# Mutating an antibody Fv against a VOC domain-containing protein

The target is a VOC domain-containing protein from Alphaproteobacteria, or possibly one domain of it.

Target sequence: MANYTAAARSNYFRVKNPKAFRRWCNRLNLDIIQPDEDGPESFFAITPSDDDTGCWPSFHPESDEEIDIHQELAPHLDPRDVAILMQSGHEKLRFITGFATAVHADGRTVSISLRDIYDRAREEFGQDLSITEAIY

Starting Fv: VH: QVQLQQSGPELVRPGVSVKISCKGSGYKFKYGFIHWVKQSHAESLEWIGVIVVKKREPNYNQKFKDKATMTVDISSSTAYLELARLTSEDSAIYYCARESPDDPYIAYWGQGTLVTVSS VL: DIVMTQTPKFLLVSAGDKVTITCKASQSVDDDVTWYQQKPGQSPKLLIYYASSRNAGVPDRFTGSGYGTDFTFTISTVQAEDLAVYFCQQFYSDTETFGGGTKVEIK

In silico complex, binder last:
């Protein structure tokens, strides 16, 4: 998508091994955000660092192998925490995207997207209504 | 295939500096992690540090913080180790090494560079 | 720094013998341990990563085990070409450390 623009970031969470996590972030070209010095345990948030689109990576930069970032993140998570990865984007007014995924340390995920609104509207208002898509 | 080619042996006088090179090939050098390791004798390996090539960020073993400087030149795919104010205790084989693409362990080793400090 | 205490320092064995080398970490390093083989005049070579995973091309006779502080490396049936110095390394902490090495000689 030539003109697609996105922003992405996570919430703050703890990790089992900070060294391994920092290495993993560096390999995926992710920047780490840490809160101001808030006590003895380190919390981490992540965002894409070196990407014109601002999207969560779909490939390992070195190997070009396809990845599932949620499945790669899960082993790093402290089991007390849930990671939330959010992304929004747009290509002018042609379309607007937004989605988020919650990641559990055992690999389970829960996801939502802006497109979920169409089904929810039909469930709430009835199936016989006209709902056109918010695209050109 | 991954290869790390180091510069040749150095014979130097005490008190001077030496800079050894490590040229990486067969992988995307920019995304690699280069370690340096000192071997004083057959049963003595000491970790000097690691440099995150993309960010040019070194992390030193405290023992070597005032002795060693790690740098990289991404355009030439070359890592450097500079050793300052050499003494006879610095005589050793110095290895560069590269991490696995996926995990933070050393997987590939250069051939080593012998540094001899003579009086 | 995490100290890796490697024993024994030296083994003289016959071809076909079982070799057992241990590393004990001064604190838990989870499974963040590698084992290297260094043959005379050569660079170290990775054999085992994450305590028990064999690197590609490493023969089945080389095995590793352990978690936490106690790690074991085994050559089930030693061969003449296995003459080398063997090292463990922890990569758990920011400052990585090696064991003191084990020289294995074959009669």
């Amino acid at each position: 998508m030539a003109n697609y623009t996105a922003a992405a970031r996570s919430n703050y969470f703890r990790v089992k091994n900070p060294k391994a996590f920092r290495r993993w972030c560096n390999r995926l070209n992710l920047d780490i955000i840490q809160p101001d010095e808030d006590g003895p345990e380190s919390f981490f948030a992540i965002t894409p660092s070196d990407d014109d689109t601002g999207c969560w990576p779909s490939f390992h930069p070195e190997s070009d192998e396809e990845i599932d970032i949620h499945q790669e993140l899960a082993p790093h998570l402290d089991p007390r925490d849930v990671a939330i990865l959010m992304q929004s984007g747009h290509e002018k007014l042609r379309f607007i995207t937004g989605f988020a995924t919650a990641v559990h340390a055992d690999g389970r995920t829960v996801s939502i997207s802006l497109r979920d609104i169409y089904d929810r509207a039909r469930e709430e208002f009835g199936q016989d209504l006209s709902i056109t898509e918010a695209i050109y | 295939q991954v290869q790390l080619q180091q510069s040749g042996p150095e014979l130097v006088r005490p008190g001077v500096s030496v800079k050894i090179s490590c040229k990486g090939s067969g992988y995307k050098f920019k995304y690699g992690f280069i370690h340096w390791v000192k071997q004083s004798h057959a049963e003595s390996l000491e970790w000097i540090g690691v440099i995150v090539v993309k960010k040019r960020e070194p992390n030193y073993n405290q023992k070597f913080k005032d002795k060693a400087t790690m740098t990289v030149d991404i355009s030439s795919s070359t890592a450097y180790l500079e050793l300052a104010r050499l003494t006879s205790e610095d005589s050793a084989i110095y290895y560069c090494a590269r991490e696995s693409p996926d995990d933070p362990y050393i997987a590939y080793w250069g051939q080593g560079t012998l540094v001899t400090v003579s009086s | 720094d995490i100290v890796m205490t490697q024993t024994p320092k030296f083994l003289l064995v016959s071809a076909g013998d079982k070799v057992t080398i241990t590393c004990k970490a001064s604190q838990s390093v989870d499974d963040d341990v590698t084992w290297y083989q260094q043959k005379p005049g050569q660079s170290p070579k990775l054999l085992i990563y994450y305590a028990s995973s064999r690197n590609a091309g490493v023969p089945d006779r080389f095995t590793g085990s352990g978690y936490g502080t106690d790690f074991t490396f085994t050559i089930s049936t030693v061969q003449a070409e296995d003459l080398a110095v063997y090292f463990c390394q922890q990569f758990y902490s920011d400052t990585e450390t090696f064991g003191g090495g084990t020289k294995v000689e074959i009669k």

The site combines a basic helix carrying Lys19, Arg23, Asn26 and Arg27, flanked by Asn17 and Asn29, with an acidic loop running from His60 to Glu65. Numbering is sequential along each chain and follows no antibody scheme. All structures and binding effects here are computed, and experiments would be needed to confirm them. Each variant is made from and compared with the parent, the best design so far.

## 1. Light-chain D32K and D94E

In the light chain, Asp32 of CDR-L1 hydrogen-bonds to target Asn17, and Asp94 of CDR-L3 grazes target Lys19. With both mutated, predicted affinity is about the same, and the parent stays. Lys32 loses the hydrogen bond, while Glu94 only brushes target Lys19 and Arg22, suggesting that neither aspartate is essential.

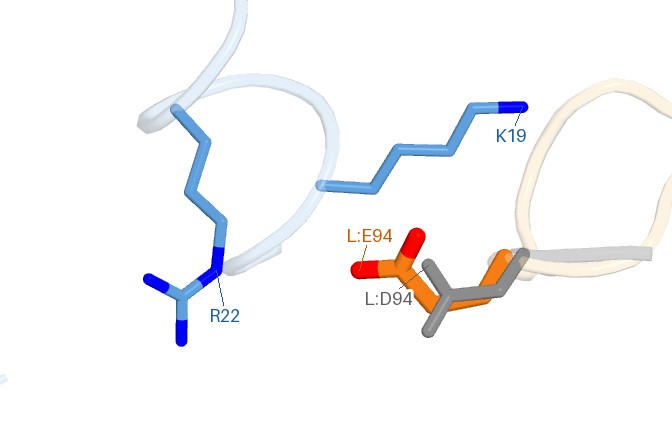
Light-chain D94E beside target Lys19 and Arg22, with the old side chain gray, the new one orange and target residues blue. Here and below, any dashes link polar atoms that lie close in one sampled model; some don't hold up in repeat predictions, and the text doesn't count them.

## 2. Heavy-chain Y31N

Heavy-chain Tyr31, in CDR-H1, rests against Pro61 and Glu62 of the target loop. Predicted affinity falls with asparagine, and the mutation is dropped. The variant cannot be placed reliably, but a small polar amide plausibly lacks the packing surface of the ring.

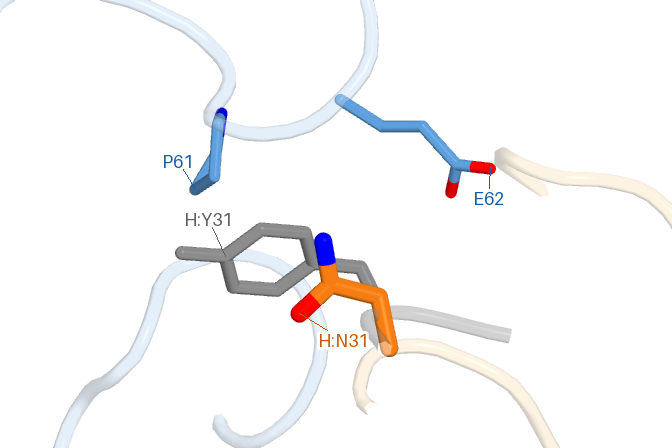
Heavy-chain Y31N with target Pro61 and Glu62.

## 3. Heavy-chain F33D

Also in CDR-H1, heavy-chain Phe33 lies across target Arg23, Asn26 and Arg27. Aspartate brings a fall in predicted affinity, so phenylalanine stays. No dependable binding geometry emerges. Although an acid complements arginine, it probably cannot replace a flat ring lying against these side chains.

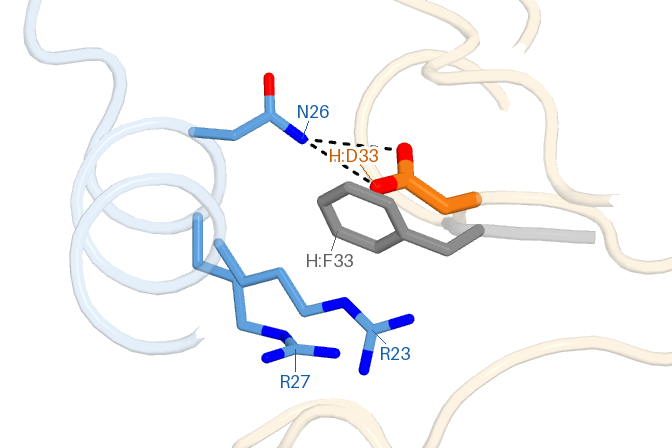
Heavy-chain F33D with target Arg23, Asn26 and Arg27.

## 4. Heavy-chain D102Y and P104D

In CDR-H3, heavy-chain Asp102 makes only glancing contact with target Arg27 and His60, while Pro104 sits against target Arg23. Predicted affinity rises, and this variant becomes the parent.

Tyr102 packs against target His60 and hydrogen-bonds to Ser63 and Glu65, while its backbone bonds to Arg27. Heavy-chain Asp104 keeps the Arg23 contact. The pair removes an acid near the acidic loop and adds one by the basic helix. Both moves make chemical sense, but their contributions cannot be separated.

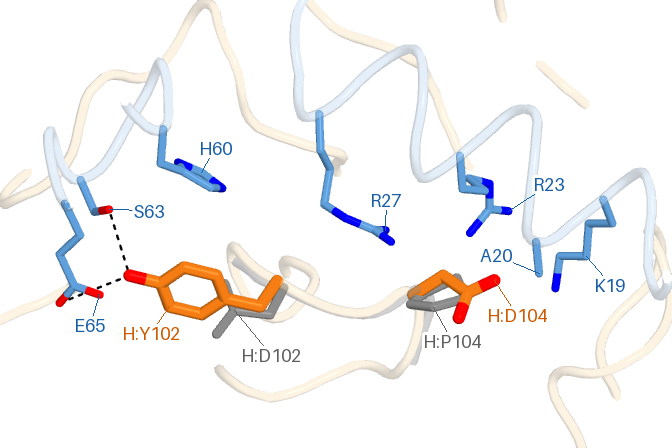
Heavy-chain D102Y and P104D with target residues including Arg23, Arg27, His60, Ser63 and Glu65.

## 5. Heavy-chain Y31W and light-chain E96Q

Heavy-chain Tyr31 covers target Pro61 and Glu62, and light-chain Glu96, in CDR-L3, forms salt bridges with target Lys19 and Arg23. Predicted affinity falls sharply, and neither mutation is kept. The modelled complex is too uncertain to show new contacts. Neutral glutamine cannot form salt bridges and tryptophan may be too bulky, so either could be responsible.

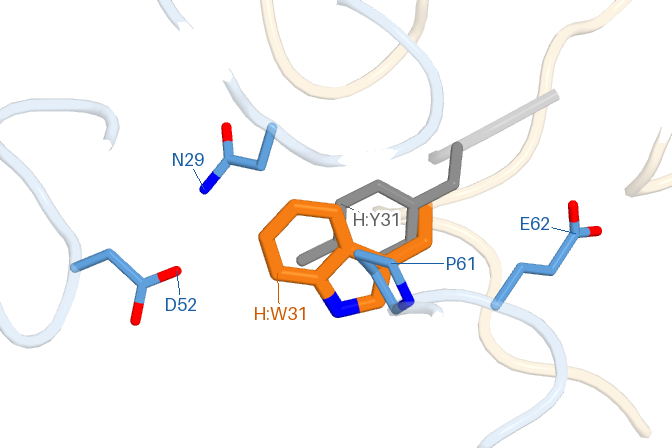
Heavy-chain Y31W with target Asn29, Asp52, Pro61 and Glu62.

## 6. Heavy-chain Y31F

This mutation removes only the hydroxyl from heavy-chain Tyr31, which lies on target Pro61 and Glu62. Predicted affinity holds steady, and the parent keeps tyrosine. Phe31 packs against the same residues. Together with the asparagine result, this suggests that the ring matters and the hydroxyl is dispensable.

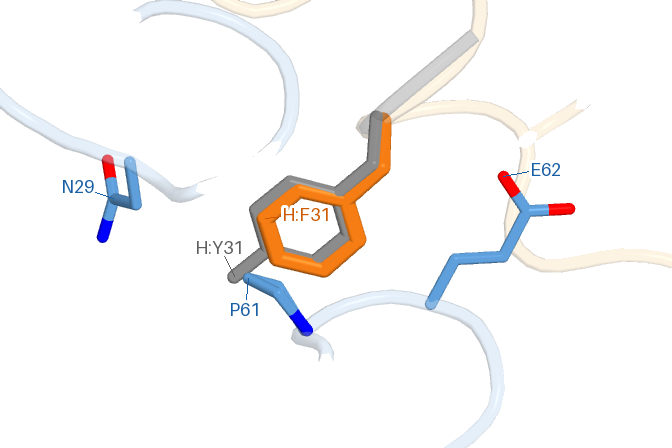
Heavy-chain Y31F with target Asn29, Pro61 and Glu62.

## 7. Light-chain F91L and D94G

Light-chain Phe91 hydrogen-bonds through its backbone to target Lys19, which light-chain Asp94 just reaches. Predicted affinity falls for the pair, and the parent stands. Leu91 and Gly94 preserve both interactions, so the contacts do not explain the loss. Losing a ring or adding a flexible glycine might loosen CDR-L3.

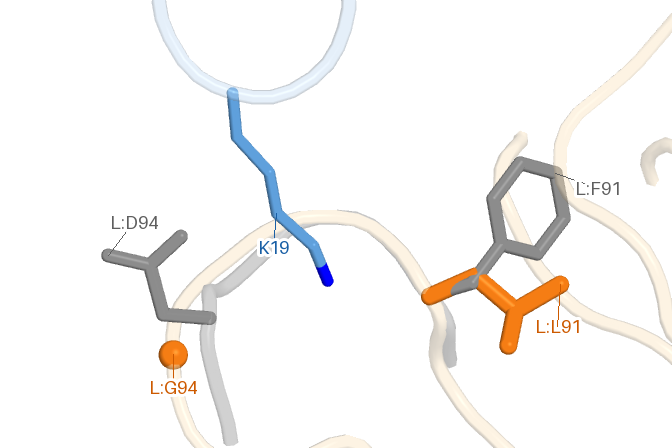
Light-chain F91L and D94G with target Lys19.

## 8. Light-chain Y92W

Light-chain Tyr92, in CDR-L3, skims target Asn17 and Lys19. With tryptophan, predicted affinity rises, and the mutation is carried forward. Trp92 packs against Asn17, so its greater reach probably turns a marginal contact into a useful one.

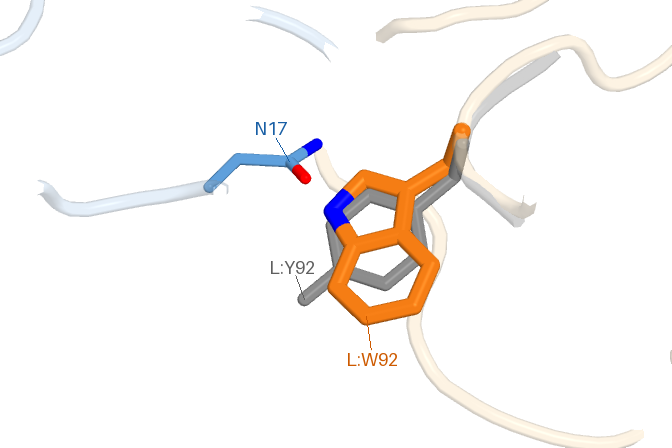
Light-chain Y92W with target Asn17.

## 9. Heavy-chain P101S

In the current parent, the backbone of heavy-chain Pro101, in CDR-H3, hydrogen-bonds to target His60. Serine leaves predicted affinity essentially unchanged and is not adopted. It keeps that bond and adds another to target Glu62. The new bond may only offset the cost of displacing water or losing proline's rigidity.

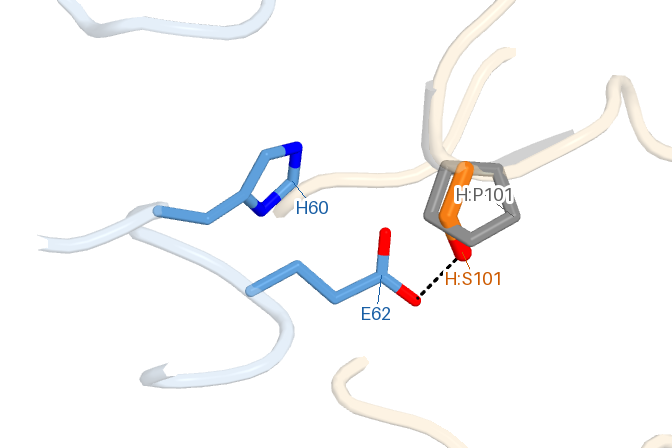
Heavy-chain P101S with target His60 and Glu62.

## 10. Heavy-chain Y31G and D104Y

Heavy-chain Tyr31 contacts target Pro61 and Glu62, and heavy-chain Asp104 leans on target Arg23. Predicted affinity falls steeply, leaving the parent in place. Without a trustworthy structure, the cause is open: glycine removes the ring from the target loop, while tyrosine puts neutral bulk where an acid faces the basic helix.

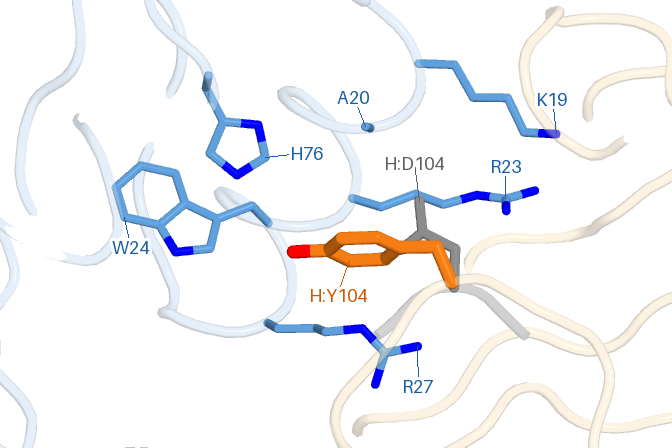
Heavy-chain D104Y with target residues including Lys19, Ala20, Arg23 and Arg27.

## 11. Light-chain F91Y

A hydroxyl is added to light-chain Phe91, whose backbone bonds to target Lys19. Predicted affinity stays level, and phenylalanine is retained. Tyr91 makes the same bond, as expected of a backbone contact. Elsewhere, heavy-chain Glu99 gains a salt bridge to target Arg27 without evident benefit.

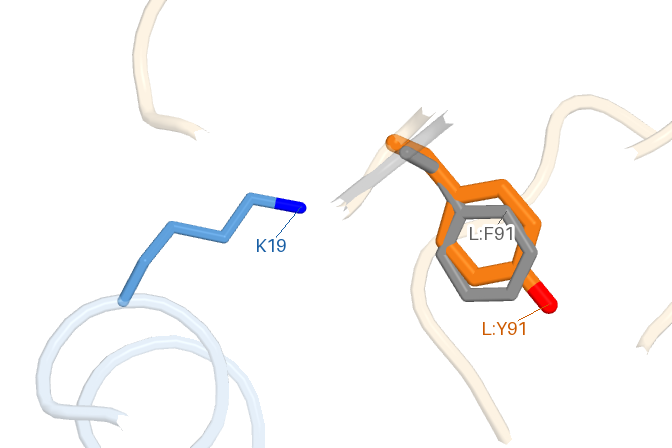
Light-chain F91Y with target Lys19.

## 12. Heavy-chain E99W

Heavy-chain Glu99, in CDR-H3, forms a salt bridge with target Arg23. Tryptophan causes a large fall in predicted affinity and is discarded. The variant has no reliable placement. Losing the charge pair, crowding the helix with a large ring, or both could account for this.

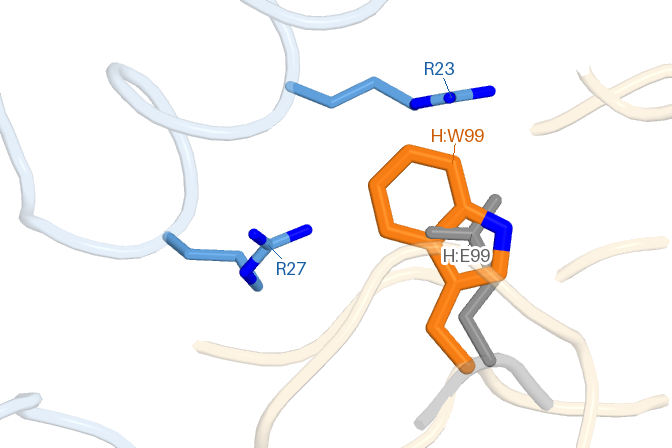
Heavy-chain E99W with target Arg23 and Arg27.

## 13. Light-chain W92R

Light-chain Trp92 lies against target Asn17. Predicted affinity hardly moves with arginine, so tryptophan remains. Arg92 also packs against Asn17, and the backbone of light-chain Ser93 gains a hydrogen bond to target Lys19. Reach may matter more than aromatic character at this position.

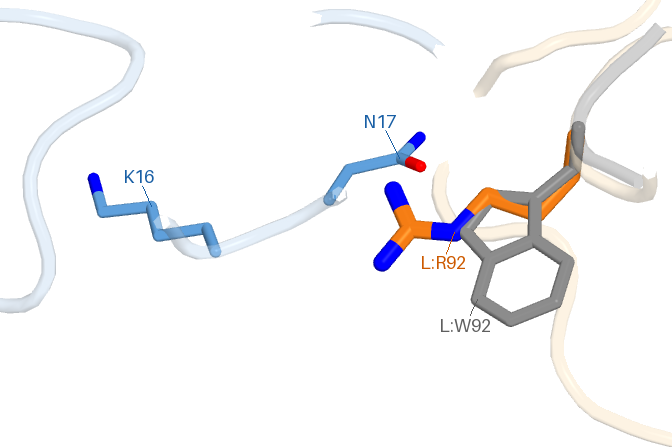
Light-chain W92R with target Lys16 and Asn17.

## 14. Heavy-chain E99Y and D104K

Both heavy-chain acids meet target Arg23, Glu99 through a salt bridge and Asp104 through packing. Predicted affinity falls far below that of the parent, which is kept. New contacts cannot be assigned with confidence. Removing two acids and adding a lysine probably spoils the charge match with the helix, though neither mutation is tested alone.

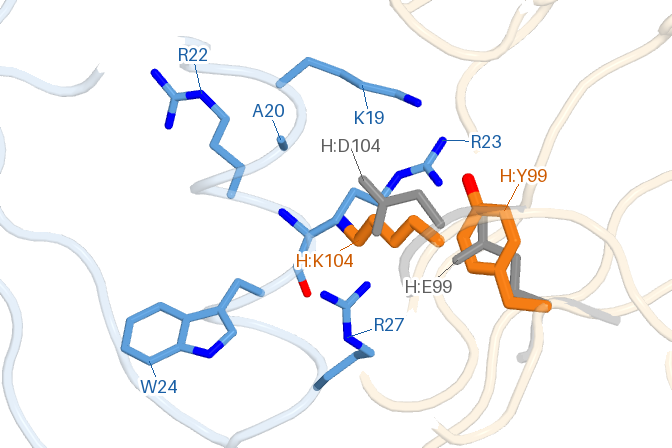
Heavy-chain E99Y and D104K, overlaid on the parent's pose, with target residues including Lys19, Arg23 and Arg27.

## 15. Heavy-chain Y27H

In the parent, heavy-chain Tyr27 of CDR-H1 packs against target Glu62. Predicted affinity falls with histidine, and tyrosine stays. His27 scarcely reaches Glu62, so the smaller ring likely supports the contact less well. Heavy-chain Pro101 and Tyr102 gain packing along the target loop, apparently too little to compensate.

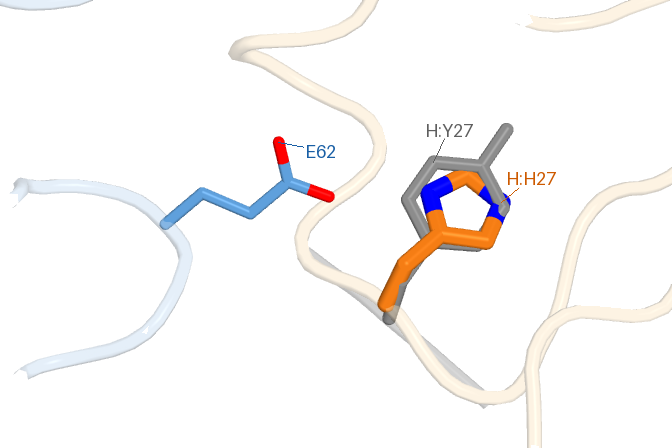
Heavy-chain Y27H with target Glu62.

## 16. Heavy-chain V52I and D104A

Heavy-chain Val52, in CDR-H2, sits against target Asn26, and heavy-chain Asp104 against target Arg23. The variant's predicted affinity falls, and it is set aside. Ile52 and Ala104 keep those contacts, while heavy-chain Glu99 gains a salt bridge to target Arg27 and light-chain Ser93 a backbone bond to target Lys19. The contacts leave the fall unexplained, but lost negative charge near the helix is a candidate.

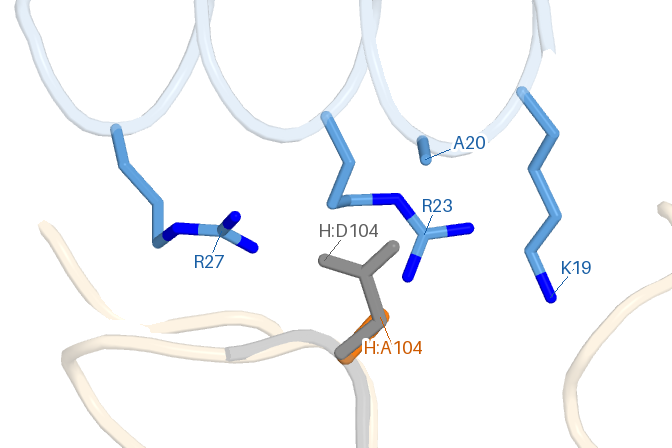
Heavy-chain D104A with target Lys19, Ala20, Arg23 and Arg27.

## 17. Heavy-chain V52I and D103S

Heavy-chain Val52 rests on target Asn26, and heavy-chain Asp103, in CDR-H3, grazes target Arg27. Predicted affinity rises, and both mutations are kept.

Ile52 and Ser103 touch those same residues only lightly. Heavy-chain Glu99 gains a salt bridge to target Arg27, while heavy-chain Lys28 loses its packing on target Glu62 and heavy-chain Tyr102 its backbone bond to Arg27. That salt bridge also appears in variants 11 and 16 without a rise, so the contacts offer no clear explanation, and neither mutation can take sole credit.

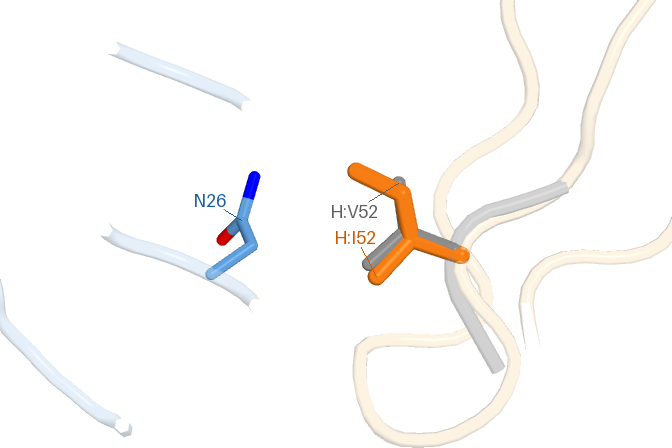
Heavy-chain V52I with target Asn26.

## The resulting design and what the target favors

The best design is variant 17, carrying heavy-chain V52I, D102Y, D103S and P104D with light-chain Y92W. Its predicted affinity is far above that of the start, and its interface is modelled with moderate confidence.

Final Fv: VH: QVQLQQSGPELVRPGVSVKISCKGSGYKFKYGFIHWVKQSHAESLEWIGVIIVKKREPNYNQKFKDKATMTVDISSSTAYLELARLTSEDSAIYYCARESPYSDYIAYWGQGTLVTVSS VL: DIVMTQTPKFLLVSAGDKVTITCKASQSVDDDVTWYQQKPGQSPKLLIYYASSRNAGVPDRFTGSGYGTDFTFTISTVQAEDLAVYFCQQFWSDTETFGGGTKVEIK

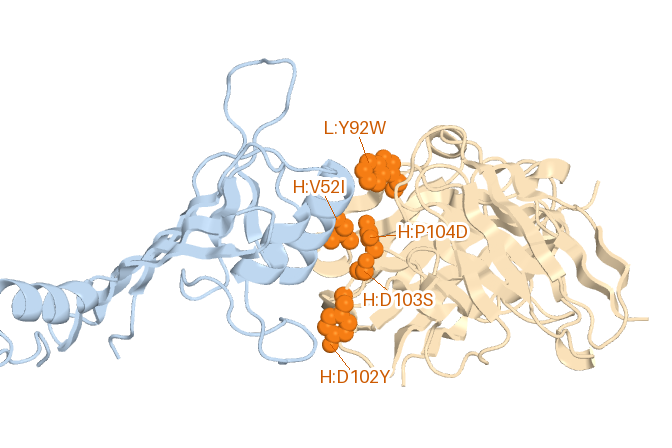
The whole final complex, with the target pale blue, the binder pale orange and side chains that differ from the start as orange spheres.

At the basic helix, the predictions favor acids around an aromatic ring. In the final model, heavy-chain Glu99 pairs with target Arg23 and Arg27, heavy-chain Asp104 with Lys19, and light-chain Glu96 with Lys19 and Arg23, while heavy-chain Phe33 supplies packing. Of these acids, only Glu99 is tested alone.

At the acidic loop, they favor aromatic side chains on the heavy chain: tyrosine at 27, tyrosine or phenylalanine at 31, and probably tyrosine at 102. Heavy-chain Lys28 and Arg98, never mutated here, form salt bridges with target Asp64 and Glu62, respectively. Beside target Asn17, light-chain position 92 does best with a far-reaching side chain such as tryptophan or arginine.

The predictions argue against swapping the CDR-H1 rings for smaller polar groups, and against replacing the salt-bridging acids with neutral, bulky or positive residues. An added hydrogen bond or salt bridge does not by itself ensure higher predicted affinity.